# An antibody Fv against the N-terminal helices of a G39P-domain protein

## The target surface

The binder covered a largely helical surface near the N terminus of its target, a replicative helicase inhibitor G39P N-terminal domain-containing protein. On this face, a strip of aliphatic side chains ran between charged residues, most of them acidic. All structures and binding outcomes described here were computed, and none was measured in an experiment.

Target sequence: MDKAEVLDLLIEIKENYPQFDVSEENIDRHMKYLHDFPFEAARQNLQEHVRTGKWPPNIAEIRGNMGDQEARQREIDETQAYLRQREANRAKATLPPPGWKDGLLAKLRDS

Starting Fv: VH: QVQLVESGGGVVQPGRSLRLSCAASGFTISNYGMHWVRQAPGKGLEWVAVILYYRGKKYSVDSVKGRFTISRDNSKNTLFLQMNSLRAEDTAVYYCAKLLRPGLAFGAMDVWGQGTTVTVSS VL: QSVLTQPPSVSAAPGQKVTISCSGSSSISSVNLISWYQQLPGTAPKLLIYDDDKRASGIPDRFSGSKSGTSTTLGITGLQTGDEADYYCGTHLISTRTNVFGGGTKLTVL

The two are predicted to dock like this:
């Protein structure tokens, strides 16, 4: 995670736990232990923590265990691949399929 | 190419309304925070409003709260600014801008439109 | 008014170096990330620097950003006549979730 991603994460923590400190010292501490950790996995762990946790998560809770980290990274990679595919498909949706003109009259009420 | 094109500016009397549009192409508007920024003639930039990626949360500068509403139509990939109860001090070029990074609540504005001019005069 | 303060103008000759400061008020701390924008006459703003010191895509390395405490500086080396523009710093205000720009600095290349 870079500094902007860490800051975004800590602002979200403060929104759910108003006592949480968003200071230079706390940002630097989170940077030190999260620089190698994926942002989307940290966000997912935070969102799960917020559902049941009464207190702001510590860094270990943000990172989760190793198995959970790998599973979340796989999900993130799959989600990003899906979103890229959706974007590519949307870009291609402006081209009608071959023979579309022949089918248009049958579908006039849908267009 | 990533592009933003504003429209809907014009000359209106004080107290009237205008709706600005910002058509986006080359990216999906719903993945990004989207901003309106204005510039009065001969003046600097003034940030006006943002609609965030997450749950469509909205924030605005105090001077326009209750008068201006930012919104978007994801099916049309278009951002809007509804401007009600217009005042002479709202006279400006209005720019839309895209937040640099998808999925963040703040950051720099990397893509800007050409602007649309709003003139409020009697 | 002056959450971000910039000098009104700066000038230098072609080939020289210039710096533009952006100083934060008490509501700005070192955690606030600063961006820099160039506005050529009659055009929309263009992002130069984000996150204090990172160059935007396509920006030559003669543009640089640096930060010391709550004060941020845009540096421009090898000045060209095409660099004559207005320059703005901007940041996010964490407490209000709003954004602000500095007053702008007019760069004249003489």
């Amino acid at each position: 995670m870079d500094k902007a991603e860490v800051l975004d994460l800590l602002i979200e923590i403060k929104e759910n736990y108003p006592q949480f400190d968003v200071s230079e010292e706390n940002i630097d501490r989170h940077m030190k232990y999260l620089h190698d950790f994926p942002f989307e996995a940290a966000r997912q762990n935070l969102q799960e923590h917020v559902r049941t946790g009464k207190w702001p998560p510590n860094i270990a809770e943000i990172r989760g265990n190793m198995g959970d980290q790998e599973a979340r990274q796989r999900e993130i990679d799959e989600t990003q691949a899906y979103l890229r595919q959706r974007e590519a498909n949307r870009a291609k949706a402006t081209l009608p399929p071959p023979g579309w003109k022949d089918g248009l009259l049958a579908k006039l009420r849908d267009s | 190419q990533v592009q933003l094109v504003e429209s809907g500016g014009g000359v209106v009397q004080p107290g009237r309304s205008l709706r600005l549009s910002c058509a986006a192409s080359g990216f999906t508007i719903s993945n990004y925070g989207m901003h309106w920024v204005r510039q009065a003639p001969g003046k600097g930039l003034e940030w006006v409003a943002v609609i965030l990626y997450y749950r469509g949360k909205k924030y605005s500068v105090d001077s326009v709260k209750g008068r201006f509403t930012i919104s978007r139509d994801n099916s049309k990939n278009t951002l809007f600014l509804q401007m009600n109860s217009l005042r002479a001090e709202d006279t400006a070029v209005y720019y839309c801008a895209k937040l640099l990074r998808p999925g963040l609540a703040f950051g720099a504005m990397d893509v800007w439109g050409q602007g649309t001019t709003v003139t409020v005069s009697s | 008014q002056s959450v971000l303060t910039q000098p009104p103008s700066v000038s230098a000759a072609p080939g020289q170096k210039v710096t533009i400061s952006c100083s934060g008020s008490s509501s700005i701390s070192s955690v606030n990330l600063i961006s820099w924008y160039q506005q050529l006459p009659g055009t929309a703003p263009k992002l130069l620097i984000y996150d204090d010191d990172k160059r935007a895509s396509g920006i030559p390395d003669r543009f640089s950003g640096s930060k010391s405490g709550t004060s941020t500086t845009l540096g421009i080396t090898g000045l060209q006549t095409g660099d004559e523009a207005d320059y703005y710093c901007g940041t996010h205000l964490i407490s209000t979730r709003t954004n602000v720009f500095g007053g702008g600095t007019k760069l004249t290349v003489l």

Numbering is sequential along each chain and follows no antibody scheme. Binder residues carry H: for the heavy chain or L: for the light chain, and target residues have no prefix.

In the starting model, CDR-H3 lay against Ala4, Leu7, Asp8, Ile11 and Phe39, while the light-chain loops extended the footprint to Glu24 and Ile27. Salt bridges joined H:Arg101 to Asp2 and Glu5, and both H:Lys57 and L:Arg97 to Glu15. Each mutant was made from, and compared with, the best design at that point, called the parent.

## CDR-H3 and its neighbouring loops

Mutant 1 combined H:L104F with H:F106H, both in CDR-H3, and scored above the starting design. H:Phe104 kept the leucine's contacts with Asp8 and Phe39 and also reached Ala4 and Glu5. H:His106 covered Ala4, Leu7, Asp8 and Ile11 as the phenylalanine had, adding a hydrogen bond to the Ala4 backbone. The binder also shifted, pairing L:Lys54 with Asp2 and bringing L:Ile94 against Val22. Broader packing and a ring able to hydrogen-bond may both have helped, but their effects were not separated. This mutant became the parent.

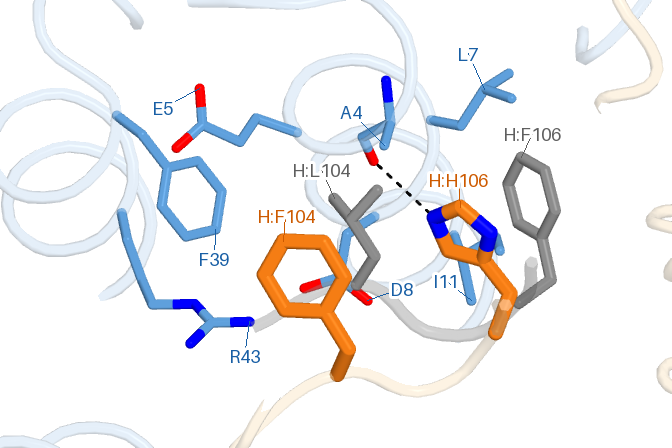
H:L104F and H:F106H beside Ala4, Glu5, Leu7, Asp8, Ile11 and Phe39, with old side chains in gray, new ones in orange and target residues in blue. These views use one predicted model apiece and draw its polar contacts as dashes; some don't hold up in repeat predictions, and the text doesn't count them.

Mutant 2, L:S95N in CDR-L3, scored level with the parent and was not kept. The serine had made no persistent contact, and although the binder moved, the asparagine only grazed Val22, probably too lightly to matter.

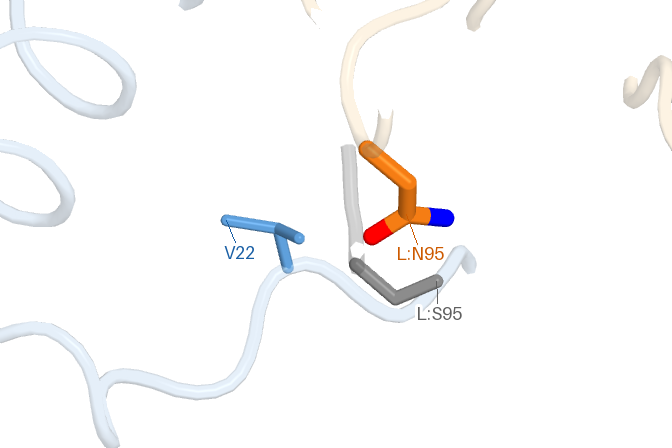
L:S95N beside Val22.

Predicted binding was stronger for mutant 3, H:A105L in CDR-H3. The leucine preserved the alanine's backbone hydrogen bond to Asp8 and added packing against Ile11 and Glu12, plausibly burying more nonpolar surface along the helix. As the binder repositioned, H:Tyr54 gained a hydrogen bond to Asn16 and H:Arg101 lost its salt bridge to Asp2. The mutation was carried forward.

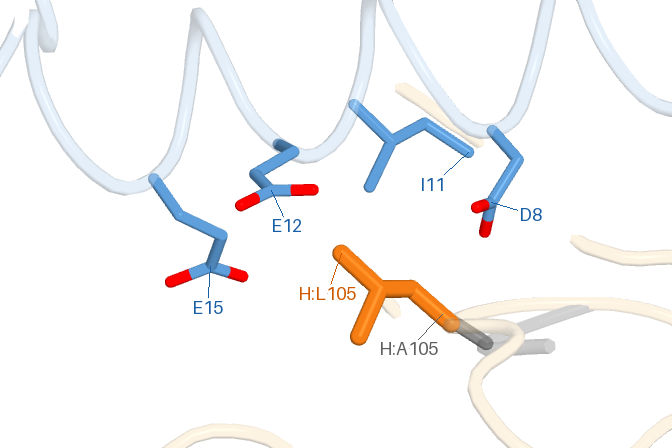
H:A105L beside Asp8, Ile11, Glu12 and Glu15.

Mutant 4 paired H:Y32H in CDR-H1 with H:Y53K in CDR-H2 and left predicted affinity essentially unchanged. Neither residue at H:32 engaged the target, and H:Lys53 gave up the tyrosine's packing against Arg109. The salt bridge from H:Arg101 to Asp2 returned, while the backbone hydrogen bond from H:Gly103 to Arg43 disappeared. These changes may have offset one another, and the parent was retained.

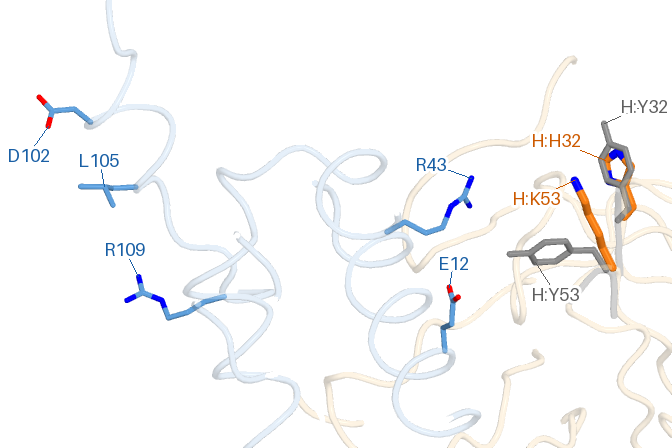
H:Y32H and H:Y53K, shown with Glu12, Arg43 and Arg109.

Mutant 5, H:F104I, scored below the parent and was discarded. Where the phenylalanine had spanned Ala4, Glu5, Asp8 and Phe39, the isoleucine met only Asp8. New packing of H:Leu105 on Asp8 and L:Ile94 on Leu7 did not compensate, suggesting that the reach and flat face of the ring mattered here.

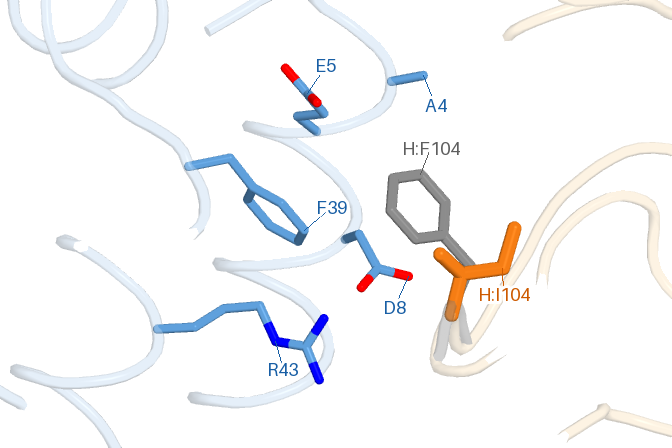
H:F104I beside Ala4, Glu5, Asp8 and Phe39.

## CDR-L3 and the tip of CDR-H3

With L:S95R and L:R97W in CDR-L3, mutant 6 scored about the same as the parent. L:Arg95 rested against Val22, whereas the serine had only brushed Lys14. L:Trp97 stayed on Ile11 and exchanged the arginine's salt bridge with Glu15 for packing against that residue, and L:His92 also met Ile11. The added packing may have balanced the lost charge pair. Neither mutation was kept.

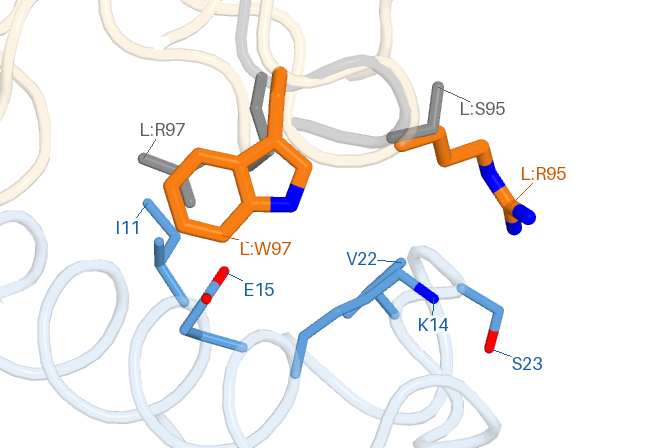
L:S95R and L:R97W beside Ile11, Lys14, Glu15 and Val22.

Mutant 7 placed H:F104V and H:L105I in CDR-H3, and its predicted affinity was lower. H:Val104 held Asp8 and Phe39 but no longer reached Ala4 or Glu5, while H:Ile105 reproduced the leucine's contacts. H:His106 moved its hydrogen bonding from Ala4 to Asp8, and H:Arg101 came against Phe39. Loss of the ring was a likely cause, in line with mutant 5, although H:L105I could have contributed. The parent stood.

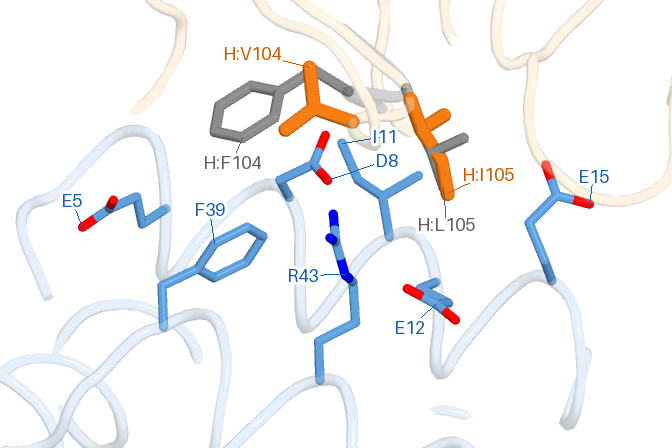
H:F104V and H:L105I beside Glu5, Asp8, Ile11, Glu12 and Phe39.

The combination of H:T28N in CDR-H1 and L:I94W in CDR-L3 gave mutant 8 weaker predicted binding, and it was dropped. Position H:28 had no lasting contact in either form. L:Trp94 kept the isoleucine's partners, Ile11 and Val22, and added Leu7, Leu10 and Ile27, while L:Ser29 came away from Glu24. The contacts did not readily explain the decline, though the bulky indole may have crowded the site.

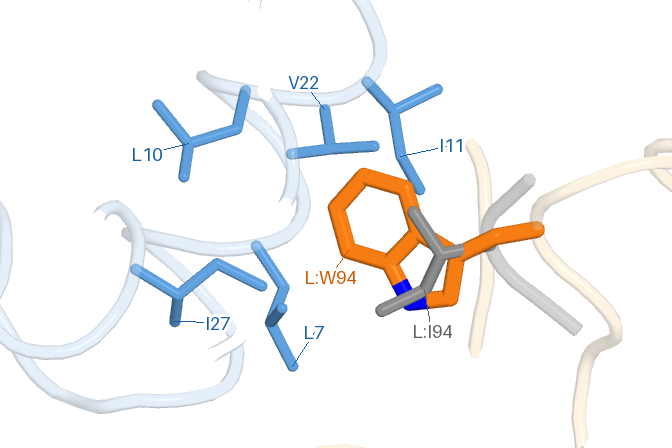
L:I94W among Leu7, Leu10, Ile11, Val22 and Ile27.

Mutant 9, H:L105P, scored far below the parent and was rejected. The proline still touched Ile11, but the packing against Glu12 and the backbone hydrogen bond to Asp8 were lost, as was the bond from H:Tyr54 to Asn16. Alanine, leucine and isoleucine had all supported the bond to Asp8. Proline has no amide hydrogen to donate and restricts the backbone, which probably accounted for much of the penalty.

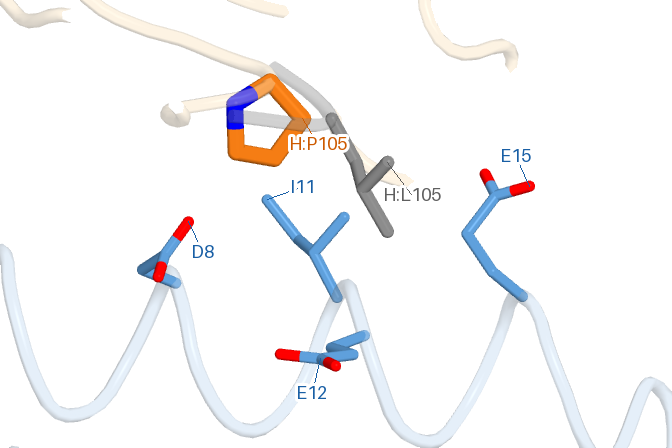
H:L105P beside Asp8, Ile11 and Glu12.

For mutant 10, carrying H:F104K and H:H106T, predicted affinity was lower than the parent's. Of the surface the two rings had covered, H:Lys104 retained only Asp8 and H:Thr106 only Ile11. The histidine's hydrogen bonds to the backbone of Ala4 and Asp8 were gone, along with the salt bridge from H:Arg101 to Glu5. A positive charge near this acidic helix apparently could not make up for those losses. Both mutations were set aside.

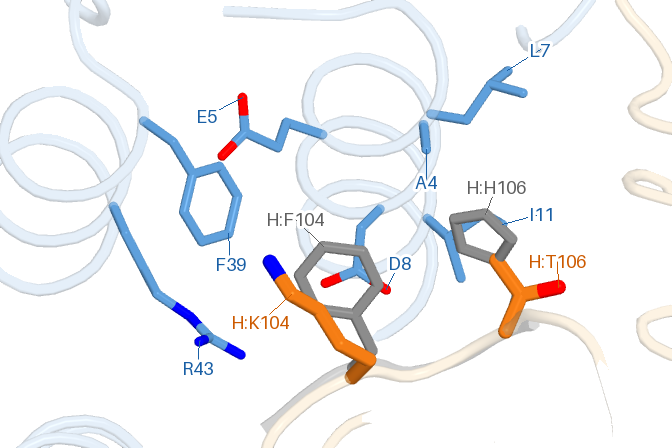
H:F104K and H:H106T beside Ala4, Glu5, Leu7, Asp8, Ile11 and Phe39.

## CDR-H1, CDR-L1 and the contacts with Glu15

Mutant 11, H:N31K in CDR-H1, made no appreciable difference to predicted binding and was not adopted. The asparagine had hydrogen-bonded to Asp102 and Arg109 and leaned on the target's Leu105, whereas the lysine found no stable partner. This C-terminal stretch of the target therefore seemed to contribute little.

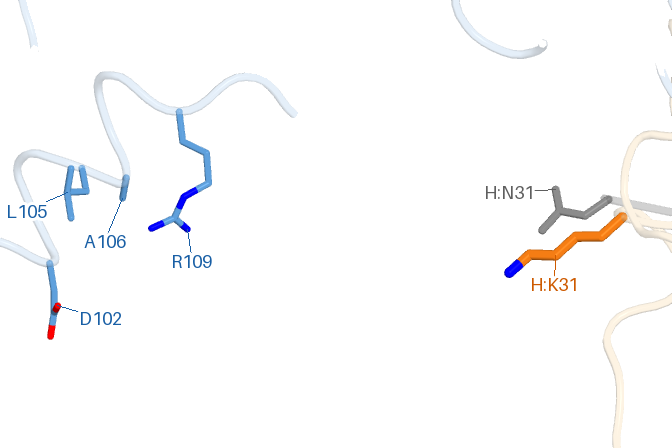
H:N31K, shown with target residues Asp102, Leu105 and Arg109.

Mutant 12 joined H:Y59H in CDR-H2 to L:S30Y in CDR-L1 and scored on a par with the parent. H:His59 kept the tyrosine's hydrogen bond to Glu15 without its packing. L:Tyr30 preserved a backbone hydrogen bond to Lys3, packed against Glu24 and Asp28, and hydrogen-bonded to Asp28 in place of Glu24. Nearby, H:Lys57 bonded to the Glu15 backbone, and the packing of L:Arg97 moved from Ile11 to Glu15. The exchanges appeared roughly even, and the parent remained.

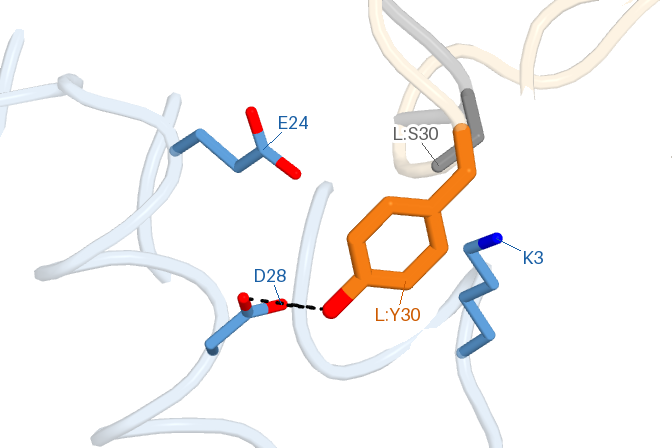
L:S30Y beside Lys3, Glu24 and Asp28.

Predicted affinity hardly moved in mutant 13, H:N31R with L:R97H. Like the lysine before it, H:Arg31 lost the asparagine's C-terminal contacts. L:His97 lay against Ile11 and Glu15 and replaced the salt bridge to Glu15 with a hydrogen bond, suggesting that a full positive charge was dispensable there. The pair was not carried forward.

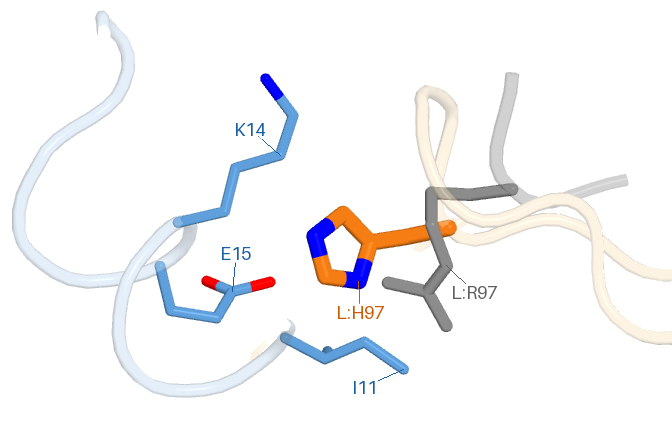
L:R97H beside Ile11, Lys14 and Glu15.

Mutant 14 altered the first CDR of each chain with H:S30D and L:S30F, and it scored close to the parent, which was retained. H:Asp30 lost the serine's backbone hydrogen bond to Arg109. L:Phe30 traded hydrogen bonds with Lys3 and Glu24 for packing against Glu24 and Asp28. Together with mutant 12, this implied that L:30 tolerated either a small polar residue or an aromatic one.

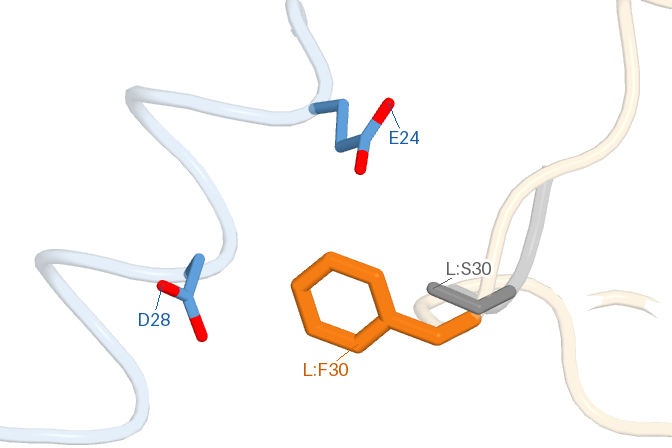
L:S30F beside Glu24 and Asp28.

## CDR-H3 and the light-chain loops

Mutant 15, with H:G103Y in CDR-H3 and L:R97F in CDR-L3, had higher predicted affinity and became the parent. H:Tyr103 made the same backbone hydrogen bond to Arg43 as the glycine, with no new contact. L:Phe97 gave up the salt bridge and lay across Ile11, Lys14 and Glu15, and L:His92 closed onto Ile11. The phenyl ring may have suited Ile11 and the aliphatic stems of its charged neighbours, while replacing glycine may have stiffened CDR-H3. Neither mutation was examined alone.

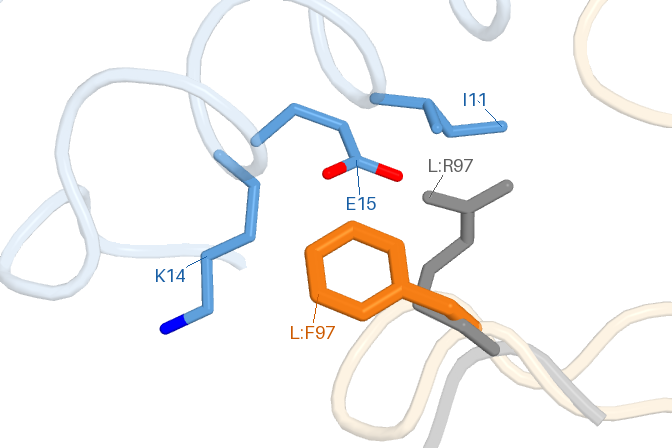
L:R97F beside Ile11, Lys14 and Glu15.

In mutant 16, H:R101G and L:F97I made predicted binding much weaker. Glycine removed the arginine's packing and salt bridge with Glu5, and L:Ile97 kept Ile11 and Glu15 but not Lys14. Contacts also broke between H:Phe104 and Ala4, L:Ser30 and Glu24, and L:Lys54 and Asp2, although H:Leu105 gained packing on Asp8 and L:Val31 on Met31. A lost charge pair, a looser CDR-H3 and the missing ring could each have contributed. The mutant was discarded.

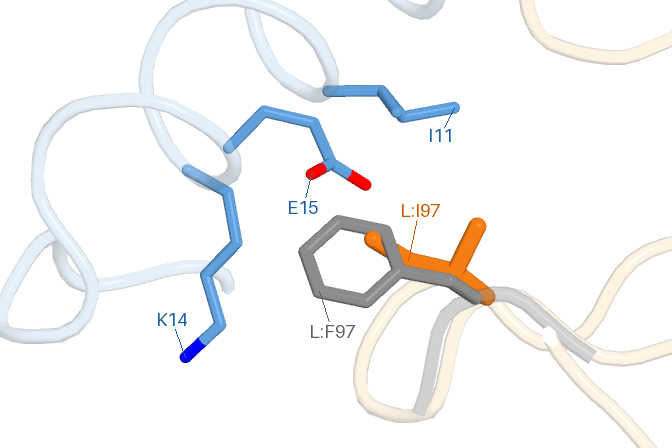
L:F97I beside Ile11, Lys14 and Glu15.

Mutant 17 combined L:L33F in CDR-L1 with L:D51G in CDR-L2 and scored far below the parent. L:Phe33 kept the leucine's contacts with Ala4 and Leu7 but not Lys3, and L:Gly51 lost the aspartate's glancing contact with Ala4. H:His106 lost its hydrogen bond to the Ala4 backbone and gained one to Asp8, H:Leu105 packed against Asp8, and the salt bridge from L:Lys54 to Asp2 opened. Either the larger ring or the more flexible glycine may have disturbed the fit at the start of the helix. Neither was kept.

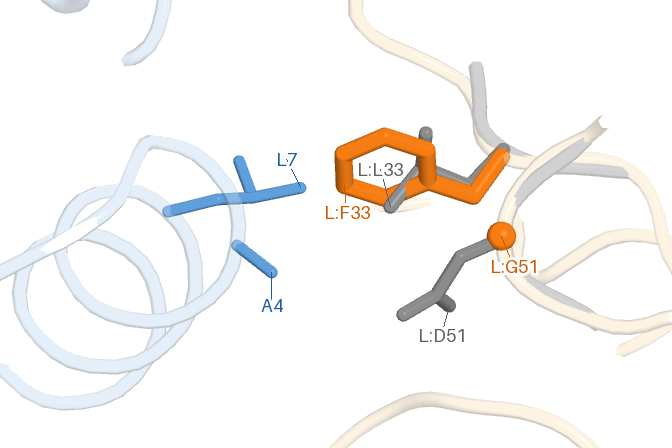
L:L33F and L:D51G near Ala4 and Leu7, with the parent superimposed on the mutant's pose.

## The whole interface

Mutant 15 was the best design overall. It carried H:G103Y, H:L104F, H:A105L, H:F106H and L:R97F, scored far above the starting Fv, and had a confidently modelled interface.

Final Fv: VH: QVQLVESGGGVVQPGRSLRLSCAASGFTISNYGMHWVRQAPGKGLEWVAVILYYRGKKYSVDSVKGRFTISRDNSKNTLFLQMNSLRAEDTAVYYCAKLLRPYFLHGAMDVWGQGTTVTVSS VL: QSVLTQPPSVSAAPGQKVTISCSGSSSISSVNLISWYQQLPGTAPKLLIYDDDKRASGIPDRFSGSKSGTSTTLGITGLQTGDEADYYCGTHLISTFTNVFGGGTKLTVL

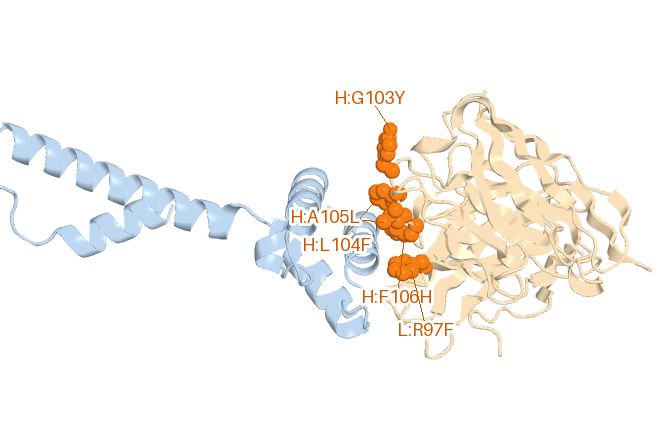
The final complex, with the target in pale blue, the binder in pale orange and the side chains that differ from the start as orange spheres.

The predictions favored a binder that covered the helical face from Ala4 to Glu15, with CDR-H3 carrying the centre. The preferred residues were phenylalanine at H:104, spanning that helix and Phe39, and leucine at H:105, packing on Ile11 and Glu12 while its backbone bonded to Asp8. Single mutations supported both choices. Paired mutations pointed less directly to histidine at H:106 against Ala4, phenylalanine at L:97 together with tyrosine at H:103, arginine at H:101 opposite Glu5, and medium-sized aliphatic residues at L:33 and L:94. Positions H:31, L:30 and L:95 tolerated the substitutions tried.

The predictions disfavored proline at H:105 and β-branched residues or lysine at H:104. They also disfavored the paired changes that put threonine at H:106, glycine at H:101 or L:51, isoleucine at L:97, or aromatic bulk at L:33 or L:94. Despite the acidity of the surface, mutants that added positive charge brought no predicted gain, and the models favored well-fitted packing with the hydrogen bonds along the helix left intact.